# Nanobody variants against Gar-IM

The target was Gar-IM, from Lactobacillaceae: MAEENKKQEDLLELMYDFVLNPNISTNERKIGLLAKTDLEKGRYQIAVLNQIVSSFQMLAVANKGLTPESGAFYKKIYAFLVKNKSFGTNIGYVGAQASYLD

The starting nanobody, numbered sequentially rather than by an antibody scheme: QVQLVESGGGLVQPGGSLRLSCVASGFTDSDHTIPAMGWFRQAPGKEREGLSRITLGSYVRTSYSDSVKGRFTISRDNAKNTVYLQMNSLKPEDTAVYYCARGEIRPDGSVVWLYWGQGTQVTVSS

A model of the two together, with the target as the first chain:
Amino acid sequence: MAEENKKQEDLLELMYDFVLNPNISTNERKIGLLAKTDLEKGRYQIAVLNQIVSSFQMLAVANKGLTPESGAFYKKIYAFLVKNKSFGTNIGYVGAQASYLD
Amino acid sequence: QVQLVESGGGLVQPGGSLRLSCVASGFTDSDHTIPAMGWFRQAPGKEREGLSRITLGSYVRTSYSDSVKGRFTISRDNAKNTVYLQMNSLKPEDTAVYYCARGEIRPDGSVVWLYWGQGTQVTVSS
């Protein structure tokens, strides 16, 4: 209970700091805003984080990269996934199909 | 049907304190923005001045203008749909009509102030 609440608070702090960053692009911020709202509505954390990863991967291909600030955010999300995934669970699930921008 | 109602204004001596309240009702949040509220003031013959802003989502972030930083504190009580402005060390130059506003932080990063209260008078005079 307390450990799960702390993880949620840490993620939401990270999300708020990201979406309030003035130096990220509109589409990068939109990914963060939609994902933040999913977390607030109680969607499973790992599913949300995987969709963030998929969204940034697709956006990076389309735009030939990310802003430096979004790259740093992406690395933090990826590290959180590695630390908190179940043993044997793949990151960036093959089944995580939709980008937040779709 | 949406409404912002300020209260807590009045007459106070220099160095005194006041606490303004703003009760919001009827608002619905968007999935792709962060709702925010803020305090503004307008003295006679002057432009409206932004004082402070607070996010309304699950995580609080605040900001202050240089003119009030250290003297004024914005806070919220989401259970009561209320935002507060604690004003300490008041000066005659703080005399103004104070407005609460509600808006949102949009995907392009802009803050848009969509709704405004009617205002409450604060007068700082000896």

All structures and binding outcomes here are predictions, with no measurements behind them.

## CDR2 and its neighboring loops

Trial 1 combined H32N, Y59R and D108G, and computed binding fell sharply. In the starting nanobody, H32 in CDR1 rested on target L34, and D108 in CDR3 only grazed target T26 and R29. Y59 in CDR2 hydrogen-bonded to target E13 and lay against both E13 and Y16. An arginine might seem a good partner for that glutamate, but the variant had no reliable docked position, and no single change could be blamed. The start remained the working design.

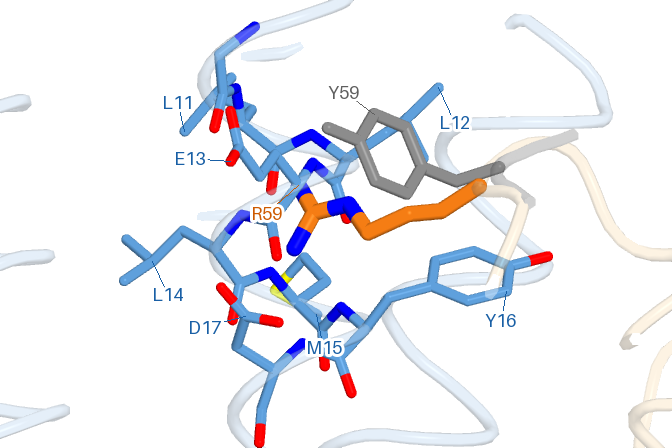
Y59R overlaid on the earlier pose near target E13, Y16 and D17, with the old side chain gray, the new one orange and target residues blue. Only one of the repeated predictions is pictured each time, with dashes for its possible hydrogen bonds; the discussion ignores those that don't recur across predictions.

Trial 2 made G57T, Y59G and G109Y, leaving the nanobody far less likely to bind, by the model. The two original glycines had been marginal contacts, G57 beside target Y16 and E40, and G109 beside target R29. Both gained side chains while position 59 lost its entire ring. Glycine swaps also alter backbone freedom, so either lost packing or altered loop shape could explain why no convincing complex emerged.

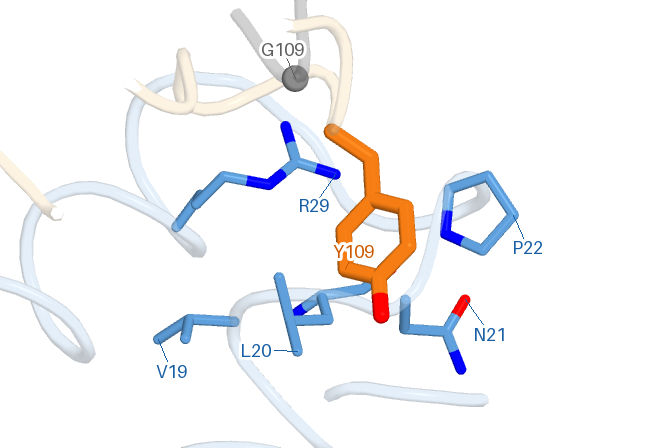
G109Y overlaid on the earlier pose, near target L20, P22 and R29.

In trial 3, G57R alone brought computed binding down. The arginine formed a salt bridge with target E40, where glycine had hardly made contact, but the neighboring binder residue S58 lost its backbone hydrogen bond to that same glutamate. The new charge pair was probably a poor trade for a well-placed backbone bond.

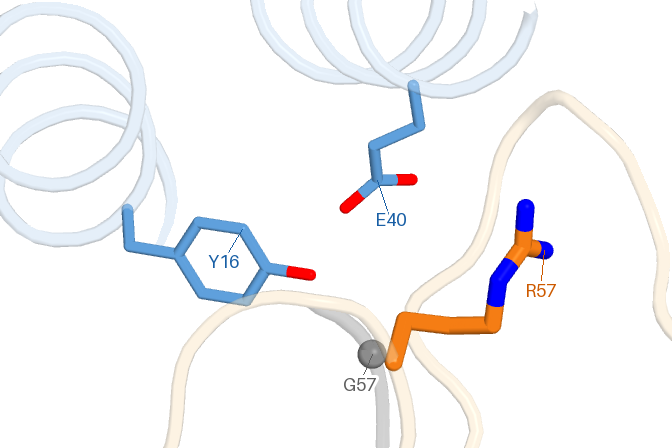
G57R beside target Y16 and E40.

Trial 4 tried S58K, and computed binding dropped steeply. The serine had made backbone hydrogen bonds to target Y16 and E40, added a further hydrogen bond to E40 and nestled against it. Lysine offered a complementary charge, yet the model could no longer place the nanobody with confidence. A long side chain probably could not reproduce that close fit.

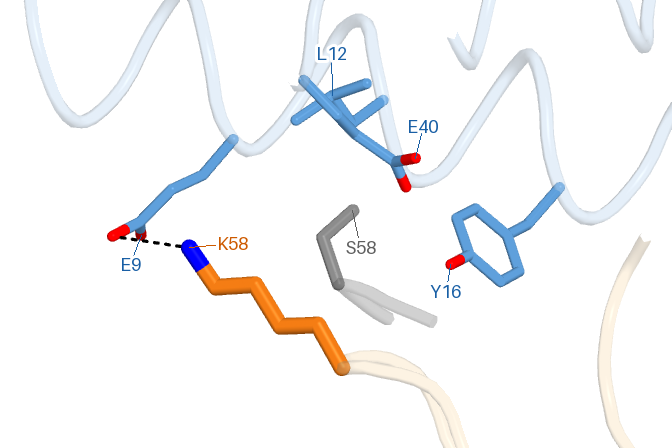
S58K with target E9, L12, Y16 and E40.

With S58T, trial 5 was also much less likely to bind, by the model. Threonine retained a hydroxyl that could in principle reach target E40, but no dependable pose was found. Its extra methyl group may have crowded the site or shifted the backbone, which suggests that serine's small size mattered along with its hydrogen bonding.

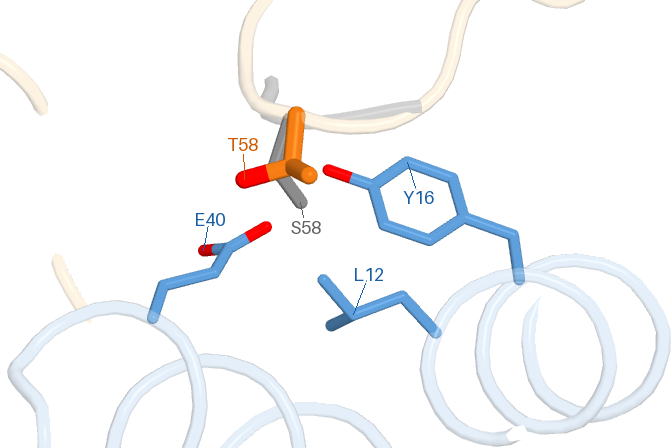
S58T superimposed on the earlier pose, near target L12, Y16 and E40.

Trial 6 brought together D31M, G57Y and Y59V, and computed binding went far down. Binder D31 in CDR1 had leaned on target T37, made a backbone hydrogen bond to it and formed a salt bridge with target K41. Methionine could not supply that charge. With CDR2 also gaining a ring at 57 and losing one at 59, and no trustworthy complex to inspect, the cost could not be divided among the changes.

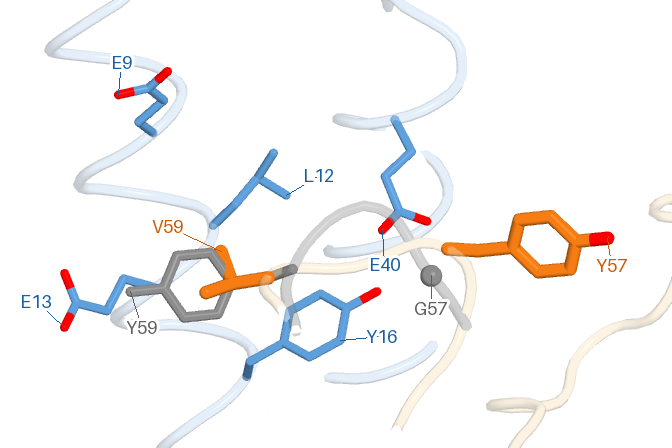
Y59V and G57Y placed on the earlier pose, near target L12, E13, Y16 and E40.

## The hydrophobic patch under CDR1

I34D, in trial 7, caused a large fall in computed binding. The binder's isoleucine had sat among target Y16, L20, L33 and K36, a surface offering an aromatic ring, two leucines and the hydrocarbon stem of a lysine. The aspartate variant had no credible docking. Burying a carboxylate there would mean stripping away its water, a cost that the nearby lysine apparently could not repay.

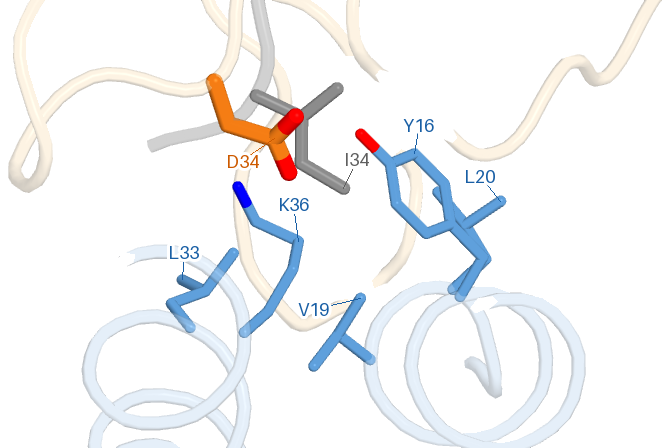
I34D overlaid on the earlier pose, among target Y16, V19, L20, L33 and K36.

Trial 8 carried I34F, S58Y and R61Q, and the model rated it far less likely to bind. Binder R61 in CDR2 had formed salt bridges with target E13 and D17 while lying against L20. Glutamine removed that charge, and aromatic rings replaced both the isoleucine on the hydrophobic patch and the small serine beside target E40. Any of these could have left the docking unresolved.

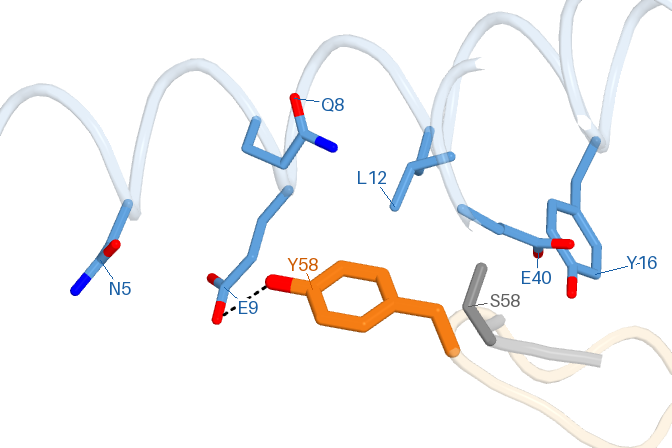
S58Y with target E9, L12, Y16 and E40.

## CDR3 and the surrounding contacts

Trial 9 introduced G109D, and computed binding plunged. The glycine had only brushed target R29, so an acid might have been expected to gain a salt bridge. Instead, the model settled on no clear binding position. The contacts did not explain this, although an effect on the shape of CDR3 was possible.

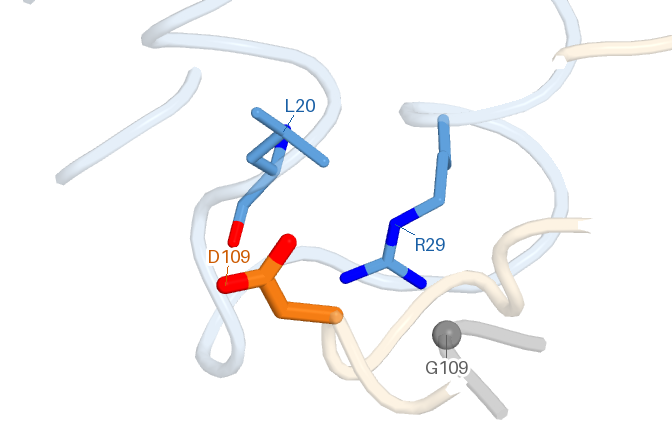
G109D set onto the earlier pose, beside target L20 and R29.

After P107Q in trial 10, the nanobody was much less likely to bind, by the model. The proline had rested against target L33 and made a backbone hydrogen bond to target R29, whereas glutamine gave no reliable complex. Proline's ring supplies a compact nonpolar surface and restrains the backbone, and both properties may have helped hold CDR3 against the helix.

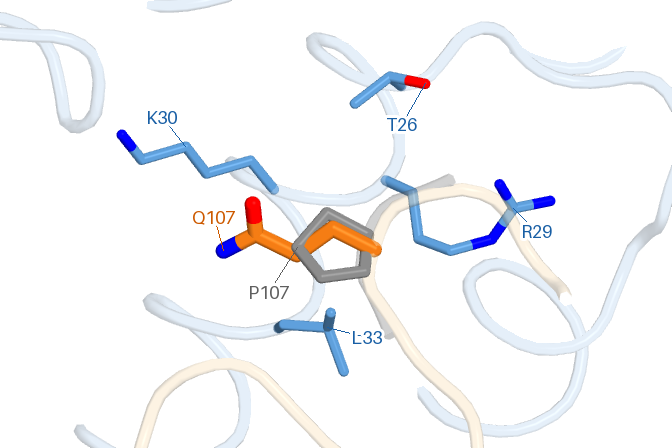
P107Q with target T26, R29, K30 and L33.

Trial 11 combined I34W, G57F and Y59V, and computed binding went down heavily. Tryptophan put much more bulk where isoleucine had fitted between target Y16 and L33, and phenylalanine added another ring near Y16. Crowding was a reasonable guess, but the docking was too uncertain to show it or to reveal what valine did at 59.

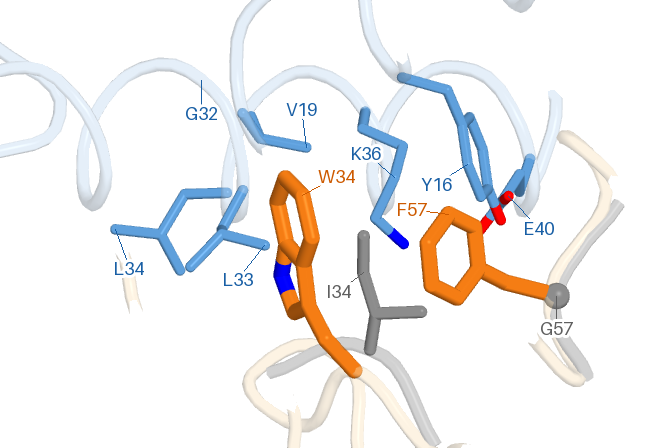
I34W and G57F overlaid on the earlier pose, near target Y16, L33, K36 and E40.

D108Y, in trial 12, lowered computed binding. The tyrosine settled against target T26, which the aspartate had scarcely reached. Elsewhere, binder T55 gained contact with target Y16 and binder R61 packed against target E13, but S58 lost its backbone hydrogen bond to target E40. The added packing apparently did not make up for that bond, or for removing a negative charge near target R29.

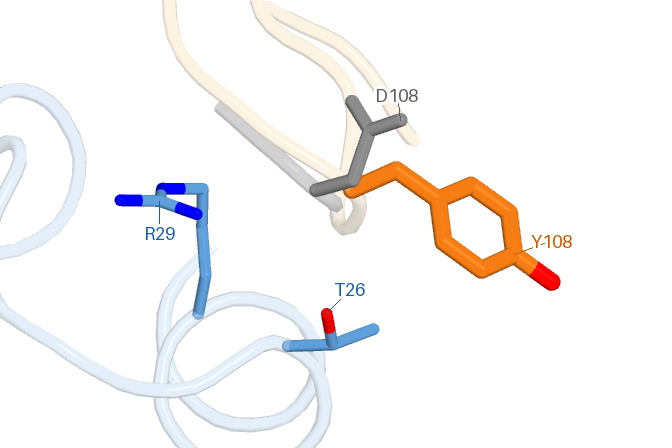
D108Y beside target T26 and R29.

## CDR1 and CDR3 along the target helices

Trial 13 made the single change H32D, and computed binding rose sharply. The aspartate lay against target L34, just as histidine had. The new contacts appeared next door: binder T33 made a backbone hydrogen bond to target K36, and binder I34 reached target V19. The smaller residue may have let CDR1 seat more closely, and its charge may have suited a helix carrying target K30 and K36, though it formed no salt bridge. This variant became the working design.

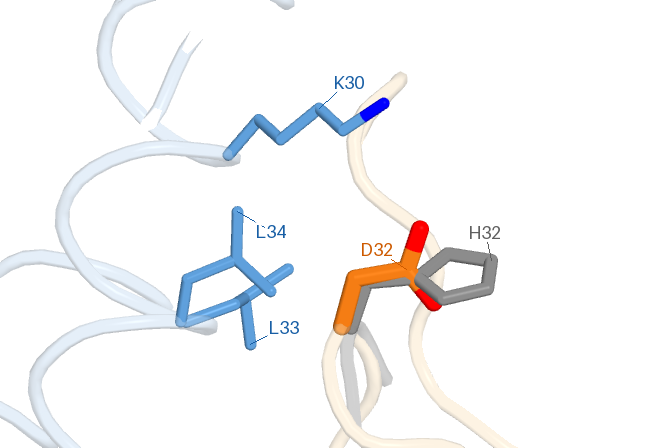
H32D with target K30, L33 and L34.

Trial 14 added I34L, R61G and P107L to that design, which made it far less likely to bind, by the model. Leucine kept position 34 aliphatic, but glycine removed the side chain that had paired with target E13 and D17. Position 107 also lost the proline that by then touched both target K30 and L33. No secure pose resulted, and the individual effects could not be separated.

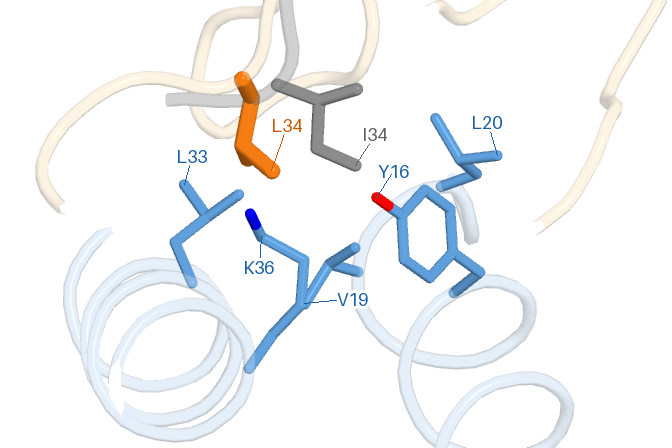
I34L superimposed on the earlier pose, among target Y16, V19, L20, L33 and K36.

Computed binding went down with D108L in trial 15. Position 108, previously a glancing contact, gained a backbone hydrogen bond to target R29, while binder I34 lost its hold on target L20. As with tyrosine here, a local gain came with a loss in another loop. Both results suggested that the aspartate helped through its charge or its effect on how the nanobody sat.

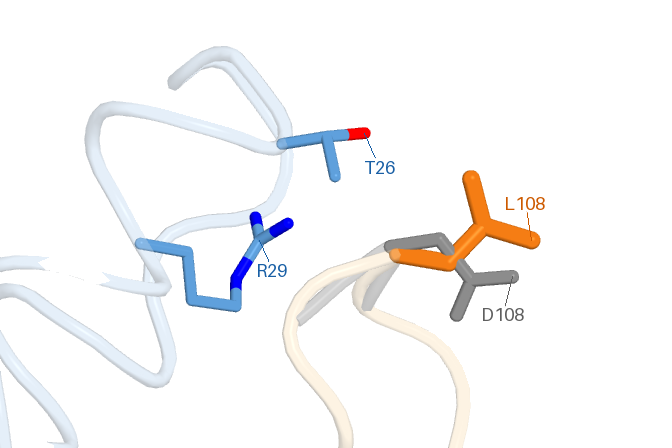
D108L beside target T26 and R29.

Trial 16 tried G57F, D108E and G109P, and computed binding fell a long way. All three original residues had made only faint contact, 57 with target Y16 and E40 and the other two around target R29. Glutamate preserved the charge at 108, but a bulky ring and a rigid proline replaced two flexible glycines. Distorted loops were a possible cause, though there was no well-defined complex in which to check.

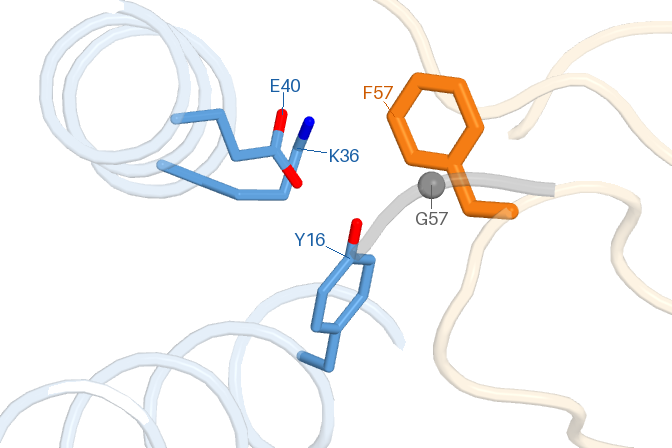
G57F with target Y16, K36 and E40.

## The surface around target Y16 and L20

Trial 17 combined I34L, Y59V and V111T, and the result was more likely to bind, by the model. Binder L34 kept contact with target Y16, L20 and K36 but gave up V19 and L33. V59 lost the tyrosine's hydrogen bond to target E13, while still touching E13 and Y16 and newly reaching L12. Position 111 made no lasting target contact before or after. Elsewhere, binder T55 came against target L20, and T33 lost its backbone bond to target K36.

Better nonpolar fit along the helix bearing target L12, Y16 and L20 may have outweighed the lost contacts, but no change was tested alone. I34L and Y59V had both appeared in poorly rated combinations, which showed how little such a combination says about each member. All three changes joined H32D in the working design.

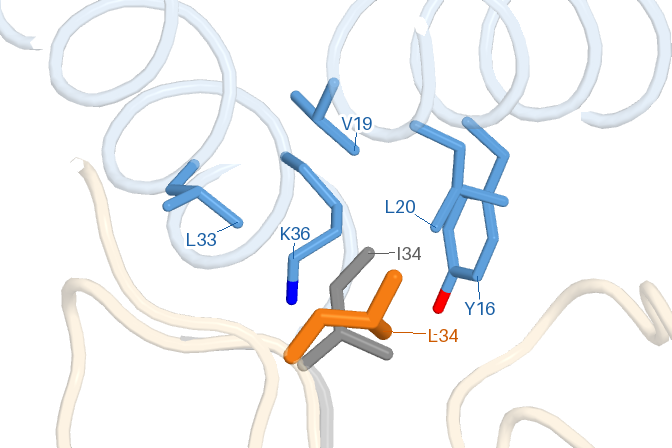
I34L among target Y16, V19, L20, L33 and K36.

In trial 18, L34I, D108G and G109Y together took computed binding down. The restored isoleucine regained target L33, and G108 stayed at the fringe of target T26 and R29. Y109 lay against target L20, P22 and R29 and hydrogen-bonded to the backbone of L20, so a large residue could be accommodated there. Binder T55, however, lost its contact with L20. That loss or the missing aspartate at 108 may have offset the gains, and the working design stayed as it was.

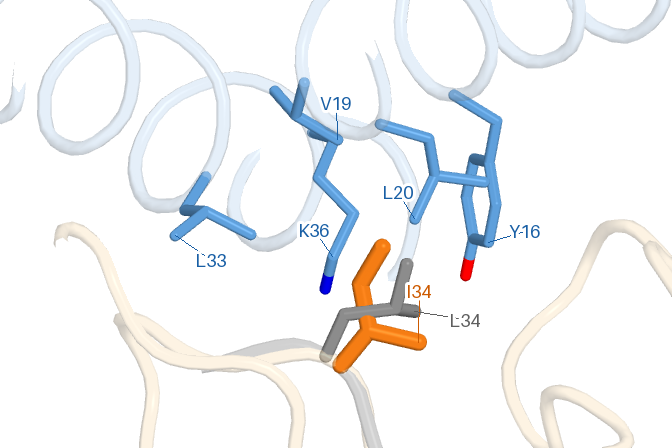
L34I among target Y16, V19, L20, L33 and K36.

Trial 19 made D31Q, I105Y and G109E, and the model judged binding far less likely. Glutamine removed the charge that paired with target K41, tyrosine enlarged a CDR3 residue that had rested on target L20, and glutamate put an acid where aspartate had already fared badly. Each was a plausible reason for the lack of a reliable pose.

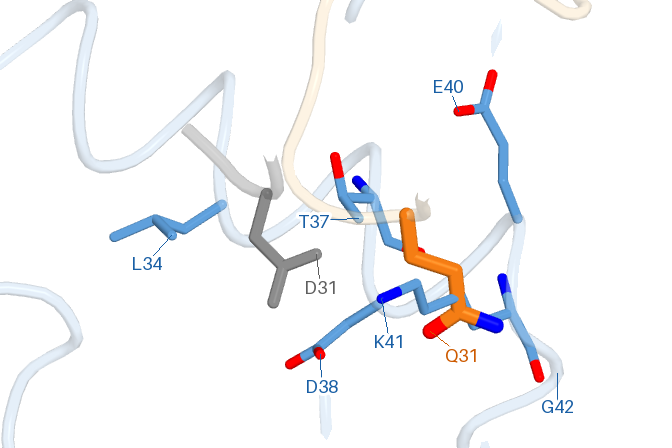
D31Q overlaid on the earlier pose, near target T37, D38 and K41.

## The interface as a whole

The best design was that of trial 17, carrying H32D, I34L, Y59V and V111T. Its computed binding was far above that of the start, and its interface was confidently predicted.

Its sequence: QVQLVESGGGLVQPGGSLRLSCVASGFTDSDDTLPAMGWFRQAPGKEREGLSRITLGSVVRTSYSDSVKGRFTISRDNAKNTVYLQMNSLKPEDTAVYYCARGEIRPDGSTVWLYWGQGTQVTVSS

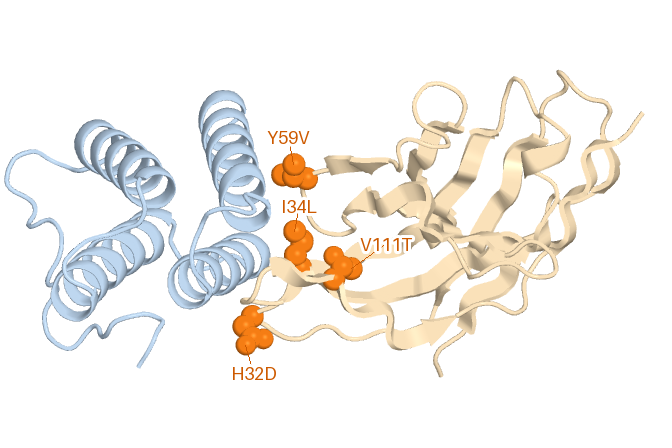
The whole final complex, with the target pale blue, the binder pale orange and side chains that differ from the start as orange spheres.

The predictions favored a binder that covered the target's helical face with moderately sized, largely nonpolar side chains. Binder L34 sat on target Y16, L20 and K36, and V59 on L12, E13 and Y16. Binder T55 and I105 both met target L20, while P107 rested on K30 and L33 and made a backbone bond to R29.

Around that packing, they favored closely matched polar residues: a serine at 58 bonded to target Y16 and E40, an aspartate at 31 paired with target K41, and an arginine at 61 paired with target D17. Positions 31 and 61 were never changed alone, so the case for them rested mainly on their contacts. Aspartate in place of histidine at 32 was the only single change that raised computed binding.

The changes to avoid, by the model, were an acid at 34 or 109, anything larger than serine at 58, arginine at 57, loss of the proline at 107 and a hydrophobic replacement for the aspartate at 108. Extra contacts at the rim did not raise computed binding when they came at the expense of the binder's hold on target E40 or L20.